Biochemist: A phenylalanine on a strand stands out in this site on UPF0102 protein NITGR_810014, from Nitrospinota.

The target is: MTEERRKFGREGEAAAVRHLKKQGYRILETNFRSSAGEIDIIGEHNRSLVFIEVKTRADLEKGHPAEALTPRKQRKIGQVANQFLAQYKAGDRTCRFDVVAITGDPQNPKDWKIEVIQDAFRL

The starting nanobody is: EVQLVESGGGLVQPGGSLRLSCTASGMDISRRPVGWYRQAPGNQRELAATINSDGELFYADSVKGRFTISRDKNTVYLQMNSLKPEDTAVYYCHLVVWDNGRKARTYWGQGTQVTVSS

Here is the predicted structure of the unmutated complex.
Amino acid sequence: MTEERRKFGREGEAAAVRHLKKQGYRILETNFRSSAGEIDIIGEHNRSLVFIEVKTRADLEKGHPAEALTPRKQRKIGQVANQFLAQYKAGDRTCRFDVVAITGDPQNPKDWKIEVIQDAFRL
Amino acid sequence: EVQLVESGGGLVQPGGSLRLSCTASGMDISRRPVGWYRQAPGNQRELAATINSDGELFYADSVKGRFTISRDKNTVYLQMNSLKPEDTAVYYCHLVVWDNGRKARTYWGQGTQVTVSS
Repeated sequence: MTEERRKFGREGEAAAVRHLKKQGYRILETNFRSSAGEIDIIGEHNRSLVFIEVKTRADLEKGHPAEALTPRKQRKIGQVANQFLAQYKAGDRTCRFDVVAITGDPQNPKDWKIEVIQDAFRL
Repeated sequence: EVQLVESGGGLVQPGGSLRLSCTASGMDISRRPVGWYRQAPGNQRELAATINSDGELFYADSVKGRFTISRDKNTVYLQMNSLKPEDTAVYYCHLVVWDNGRKARTYWGQGTQVTVSS
């Protein structure tokens, strides 16, 4: 992974957090890790617990195998979500899986277009 | 209506083996993600092992190589070998059901005690 790719990932997640807050999300966790993998952002929005992945739109539209939209990736995200629910004793909750799509030049973050795709997939 | 029942706990000497079972009633869990968690006195409940809907397995580093999770029909097993005193805990079966992909319903069993002591 190039340094530019790692910096884009870090800055993309930070931009996503700022954007989500402006959209009324409350951020609970970032980079939640478990034995099954990682979820980029966990928050609350409209009384729902929301599990959020940050992706570029080119990756989403191509259906890359590493993207959250593959059935295998969706199942892995679901396992991480189950571990979050177990660890935080969340009980029964209304939940949602969102994607934050970022479009733009990695070297010009101020020009990025950020879109929240609510309810991007269901388990 | 849905109940998870654990069994198979007990007292065992270090180095011994136990096999835990989790059986569900009121629900078919043969293709659902199921996890084994454990809680020692004074500690938070922590993951030991999971089996997901397609049979993929995950283990905590502390049990990897010693514990094996498996599933047969509506029963999930945790084979525990080479047991150590630090494995002493109440072991819980756990699953989450996602109603229409939007409501997560959490189920825990009552727990089964495992004690590893001379």

Structural biologist: Every outcome here is inferred from computed structures, and nothing is measured. Numbering is sequential along each chain, not by antibody convention. The binder's CDR3 loop pairs backbones with a target strand at Arg93 and Cys95, while CDR2 meets a target helix at Arg75 and Gln79. Each trial mutates the running best, initially the starting nanobody, and is judged against it.

Biochemist: What would you anticipate from Asp54 to Leu, Gly101 to Arg and Arg102 to Ser?

Structural biologist: A predicted decline. In CDR2, Leu54 trades a salt bridge with target Arg75 for packing. In CDR3, Ser102 keeps the backbone bond to target Cys95 but loses the bridge to Asp119. Lost charge pairing may contribute.

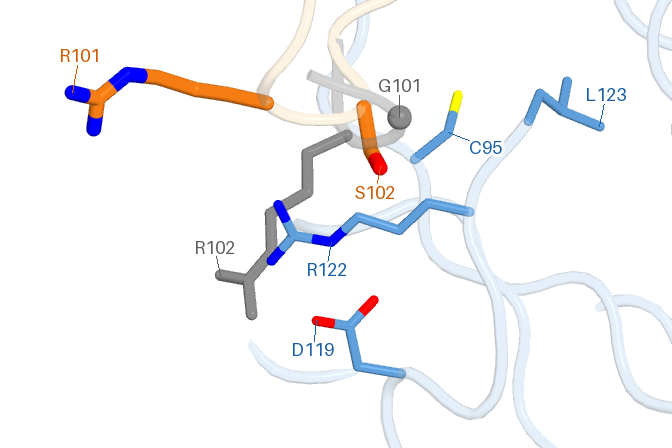
Arg102 to Ser and Gly101 to Arg, old side chains gray and new orange, with target Cys95, Asp119 and Arg122 in blue. In every panel, a dashed line is a polar contact in that particular model; some don't hold up in repeat predictions, and the text doesn't count them.

Biochemist: After Asn100 to Gly and Thr106 to Phe, is binding more or less avid?

Structural biologist: Less avid, as modelled. Gly100 loses a backbone hydrogen bond to target Arg122. Phe106 rests against target Leu85 and Ala86 but gives up threonine's hydrogen bonds with Gly91 and Asp92.

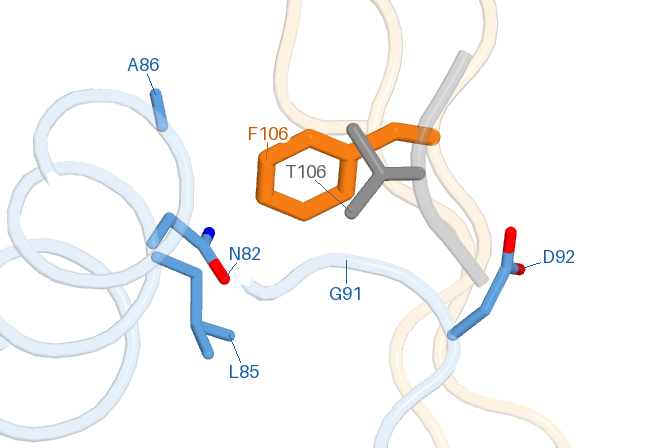
Thr106 to Phe, with target Leu85, Ala86, Gly91 and Asp92.

Biochemist: Would Glu56 to Asp, Arg102 to Tyr and Ala104 to Phe be worth keeping?

Structural biologist: No, predicted binding falls sharply, with no reliable placement. Tyrosine cannot form the salt bridge to target Asp119, and Phe104 might crowd the strand pairing.

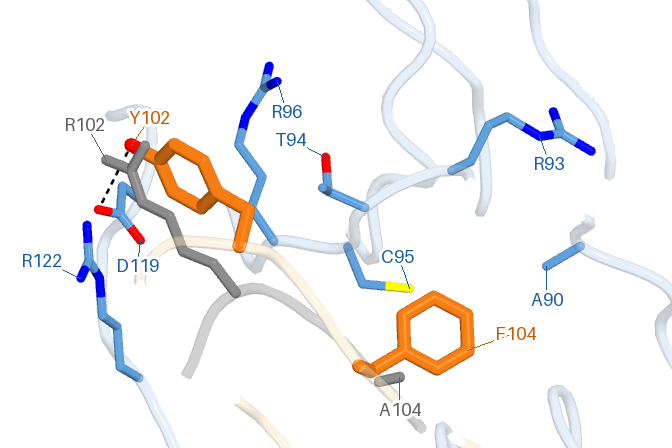
Ala104 to Phe and Arg102 to Tyr, with target Arg93, Cys95 and Asp119.

Biochemist: What's the outcome of Pro33 to Leu, Ser53 to Asn and Arg105 to Ile?

Structural biologist: A reduction in predicted binding. Leu33 in CDR1 gains packing against target Asn82, and Ile105 still meets Asp92, while binder Val96 leaves target Leu85. These small shifts don't clearly explain it.

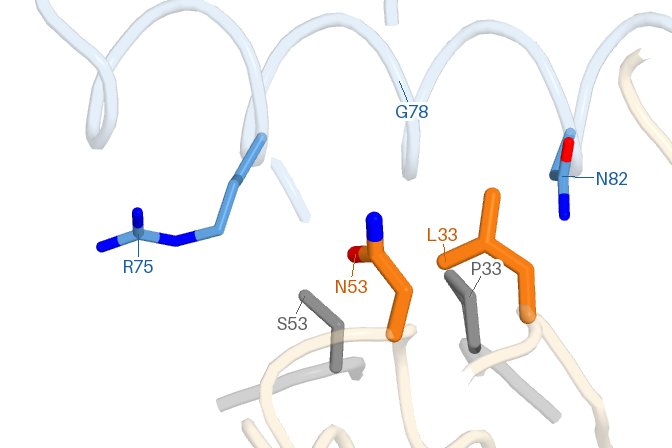
Pro33 to Leu and Ser53 to Asn, with target Arg75 and Asn82.

Biochemist: What would you expect from Phe58 to Thr, Trp98 to Gln and Ala104 to His?

Structural biologist: A large predicted decline, with no trustworthy complex. Binder Trp98 normally nestles against target Leu85, Cys95, Phe97 and Leu123, and binder Phe58 covers target Ser35, Ala36 and Gln79. Smaller polar groups probably cannot replace those rings.

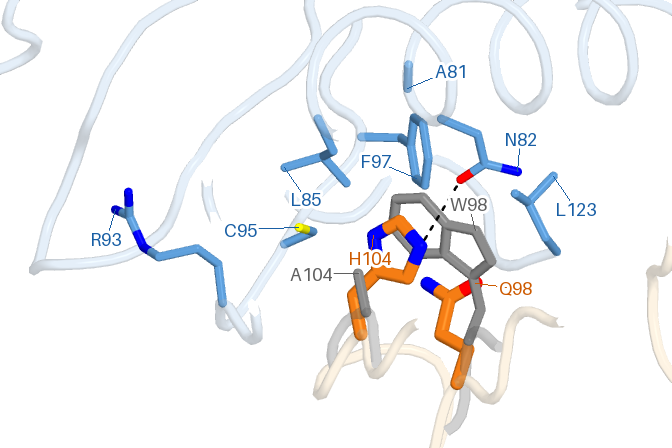
Trp98 to Gln and Ala104 to His, with target Leu85, Arg93 and Phe97.

Biochemist: Does binding tighten or loosen with Asp54 to Trp, His94 to Pro and Gly101 to Phe?

Structural biologist: It is predicted to loosen. Trp54 abandons the bridge to target Arg75 and lies against Arg72, Lys76 and Gln79. Binder Phe58 loses target Ala36 and Gln79, suggesting that CDR2 shifts.

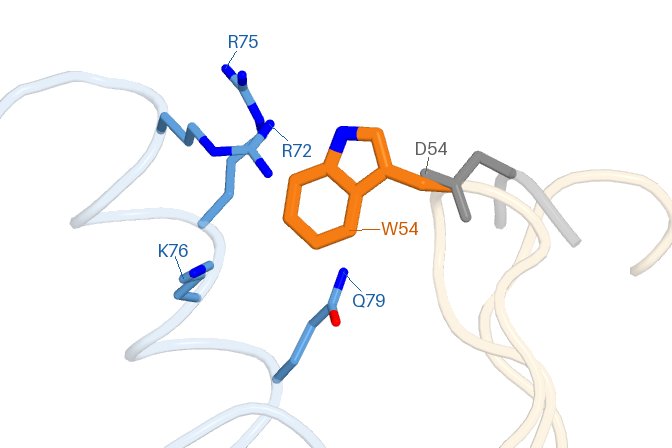
Asp54 to Trp, the old binder overlaid on the new pose, with target Arg72, Arg75, Lys76 and Gln79.

Biochemist: Are Val96 to Arg and Trp98 to Gln worth adopting?

Structural biologist: No, modelled binding drops steeply and the docking is uncertain. Both original side chains touch target Leu85, whose greasy surroundings probably suit charged or polar groups poorly.

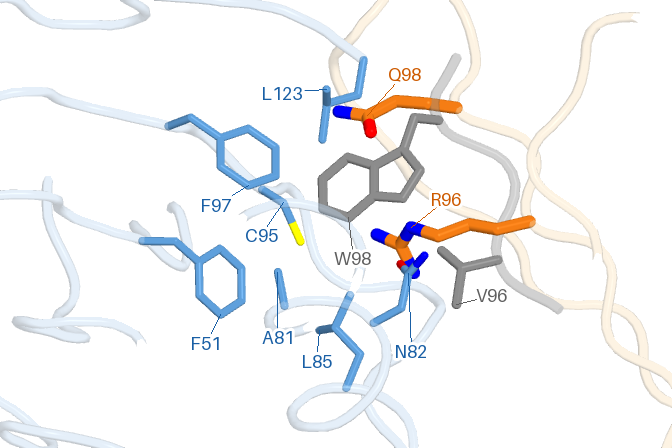
Trp98 to Gln and Val96 to Arg, with target Asn82, Leu85 and Phe97.

Biochemist: What comes of Glu56 to Met, Gly101 to Ala and Ala104 to Gly?

Structural biologist: A large predicted reduction. Gly104 loses the backbone pairing with target Arg93, and binder Thr106 loses its bond to target Asp92. Glycine's flexibility may loosen this stretch.

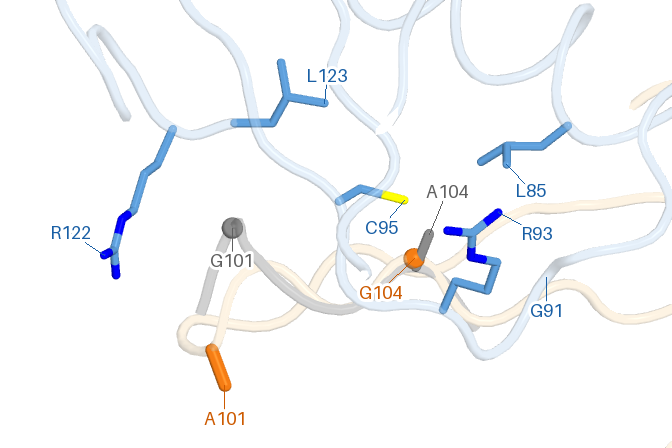
Ala104 to Gly and Gly101 to Ala, with target Gly91, Arg93 and Cys95.

Biochemist: What do you anticipate for Ser53 to Gln, Trp98 to Glu and Gly101 to Glu?

Structural biologist: A steep predicted decline, without a dependable pose. Ser53 and Gly101 only graze the target beforehand, so the likeliest cause is putting a charge where Trp98 meets hydrophobic side chains.

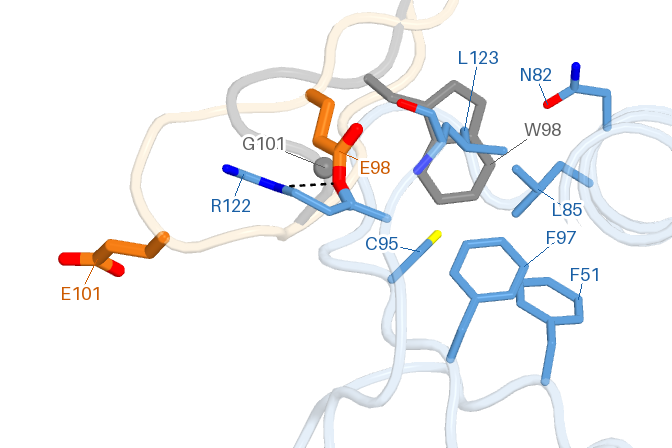
Trp98 to Glu and Gly101 to Glu, with target Leu85, Phe97 and Leu123.

Biochemist: After Val96 to Ile and Lys103 to Thr, is binding stronger or weaker?

Structural biologist: Stronger, in the prediction, and this becomes the running best. Ile96 keeps valine's contacts with target Asn82 and Leu85, perhaps filling the space better, while Thr103 only brushes the strand. Binder Glu56 gains a hydrogen bond to target Gln79, and binder Arg105 a salt bridge to target Asp92. Neither mutation can be credited alone.

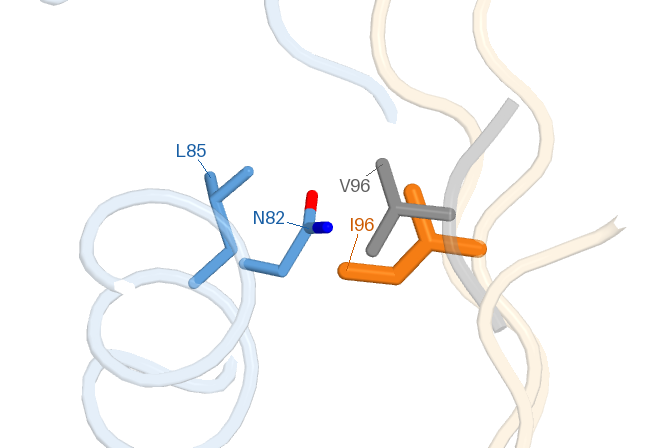
Val96 to Ile, with target Asn82 and Leu85.

Biochemist: Would you keep Phe58 to Glu, Tyr59 to Glu and Gly101 to Asp?

Structural biologist: No, computed binding declines. Glu58 retains target Ala36 but loses Ser35 and Gln79, plausibly for lack of a broad ring. The other new acids find no lasting partner.

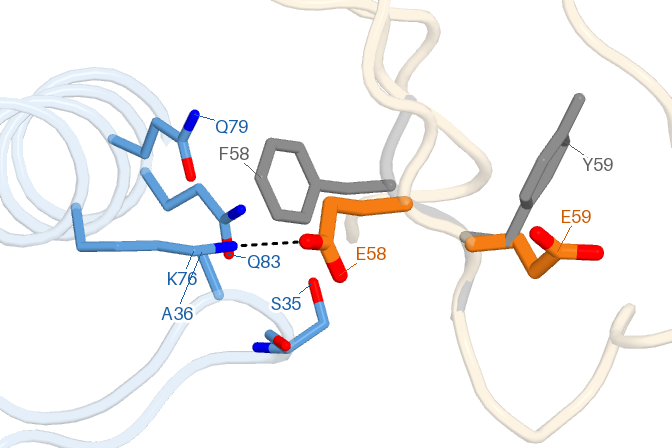
Phe58 to Glu and Tyr59 to Glu, with target Ser35, Ala36 and Gln79.

Biochemist: What's the outcome of Pro33 to Asn, Asp54 to Tyr and Thr103 to His?

Structural biologist: A predicted improvement, and all three carry forward. Asn33 replaces packing with a hydrogen bond to target Asn82, and His103 hydrogen-bonds to target Thr94. Tyr54 leans against target Arg75, so the former salt bridge there appears dispensable in this combination.

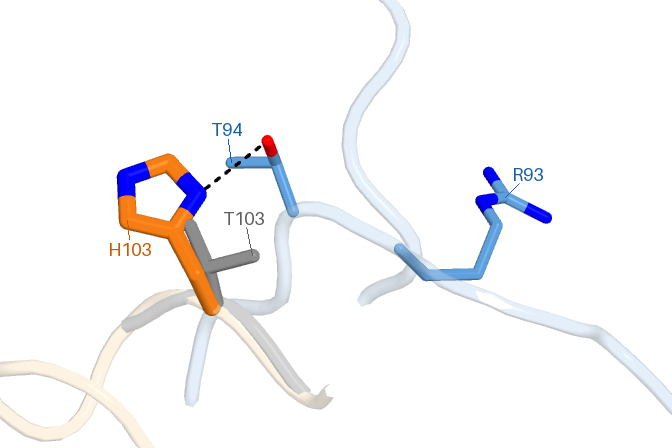
Thr103 to His, with target Arg93 and Thr94.

Biochemist: What would you expect of Thr50 to Arg and Gly101 to Ala?

Structural biologist: A large predicted decline, leaving the binder's placement unresolved. Thr50 in CDR2 only skims target Gln83. Arginine might be too bulky there, but the contacts don't settle it.

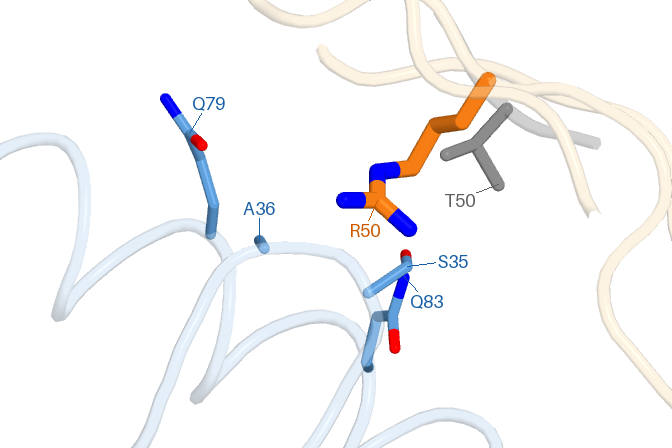
Thr50 to Arg, with target Ala36, Gln79 and Gln83.

Biochemist: Is binding more or less avid after Asp99 to Ser, His103 to Thr and Thr106 to Asn?

Structural biologist: More avid, as modelled, giving a new running best. Asn106 hydrogen-bonds to the target backbone at Leu85, Tyr88, Lys89 and Gly91. Its amide, both donor and acceptor, seems suited to this turn out of the helix. Binder Trp108 also gains a bond to target Tyr88. Thr103 swaps target Thr94 for Asp92, and Ser99 makes no stable contact. The individual contributions aren't isolated.

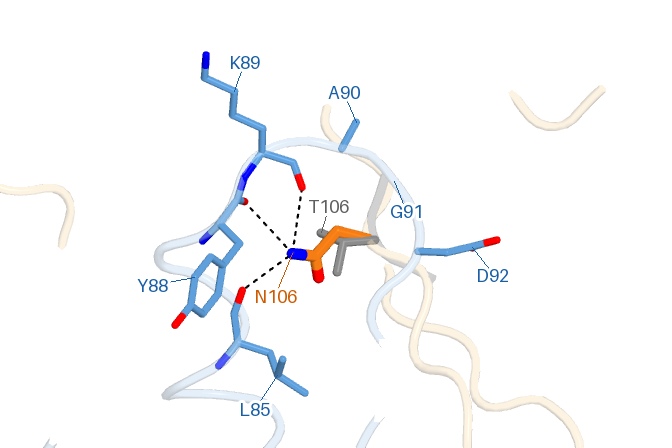
Thr106 to Asn, with target Leu85, Tyr88, Lys89 and Gly91.

Biochemist: Are Phe58 to Leu, Gly101 to Tyr and Ala104 to Pro worth keeping?

Structural biologist: No, predicted binding weakens despite some new packing. Leu58 loses target Ser35 and Gln79. Pro104 touches target Leu85 and Cys95 but loses the pairing with Arg93, probably because proline lacks a backbone amide hydrogen.

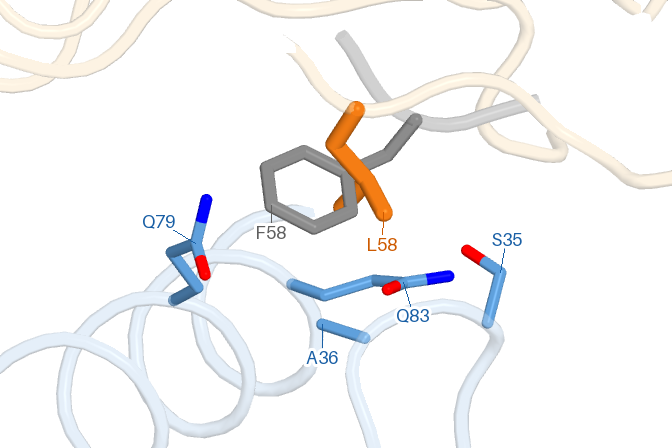
Phe58 to Leu, with target Ser35, Ala36 and Gln79.

Biochemist: What follows from Trp98 to Ile, Thr103 to Glu and Arg105 to Asn?

Structural biologist: A large predicted reduction, with no convincing arrangement. Isoleucine is hydrophobic but lacks tryptophan's breadth and its hydrogen bond donor for target Asn82. Asn105 also cannot keep the salt bridge to target Asp92.

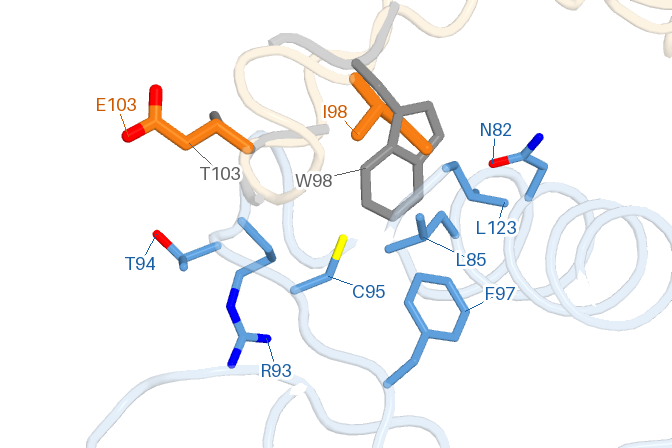
Trp98 to Ile and Thr103 to Glu, with target Asn82, Thr94 and Phe97.

Biochemist: What would you anticipate from Tyr59 to His, Ile96 to Ser and Thr103 to Asp?

Structural biologist: A sharp predicted decline. Ser96 and Asp103 gain hydrogen bonds to target Asn82 and Thr94, respectively. But Ser96 loses the packing against target Leu85, and binder Asn106 releases target Leu85, Tyr88 and Lys89. The new bonds apparently cannot compensate.

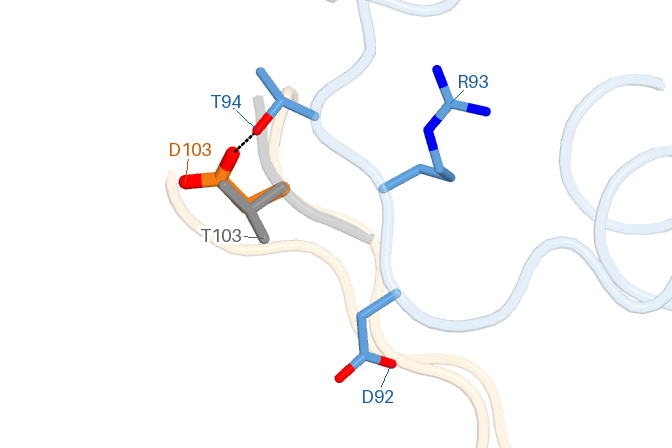
Thr103 to Asp, with target Asp92, Arg93 and Thr94.

Biochemist: Which design is best overall?

Structural biologist: The one carrying Pro33 to Asn, Asp54 to Tyr, Val96 to Ile, Asp99 to Ser, Lys103 to Thr and Thr106 to Asn. It is predicted to bind far better than the start, with a confidently modelled interface.

Its sequence is: EVQLVESGGGLVQPGGSLRLSCTASGMDISRRNVGWYRQAPGNQRELAATINSYGELFYADSVKGRFTISRDKNTVYLQMNSLKPEDTAVYYCHLIVWSNGRTARNYWGQGTQVTVSS

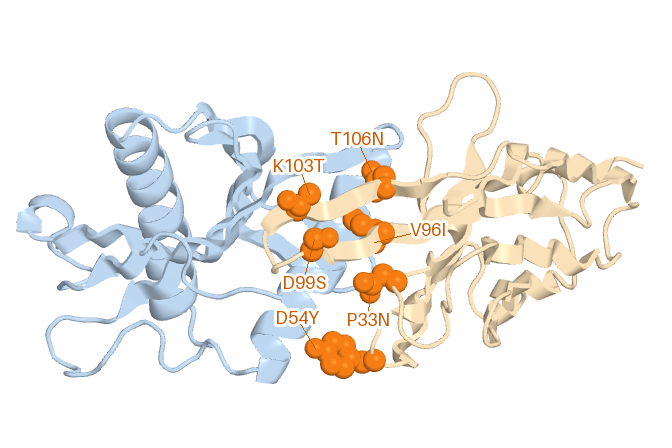
The final complex, target pale blue and binder pale orange, with side chains that differ from the start as orange spheres.

Biochemist: So what does this target want from a binder?

Structural biologist: Since the mutations come in groups, preferences at single positions are inferences. The predictions favor a hydrophobic center: binder Trp98 against target Leu85, Cys95, Phe97 and Leu123, with binder Ile96 alongside. Around it, they favor binder Arg102 and a small Ala104 pairing with the target strand, binder Arg102 and Arg105 meeting target Asp119 and Asp92, and binder Asn106 bonding to the loop backbone. In CDR2, they favor Phe58's ring over target Ser35, Ala36 and Gln79, and accommodate Tyr54 against target Arg75.

They disfavor replacing binder Trp98 or Phe58, making position 96 polar, or putting glycine, proline or a large ring at 104. Every trial altering binder Gly101 also fares worse, though never with that mutation alone.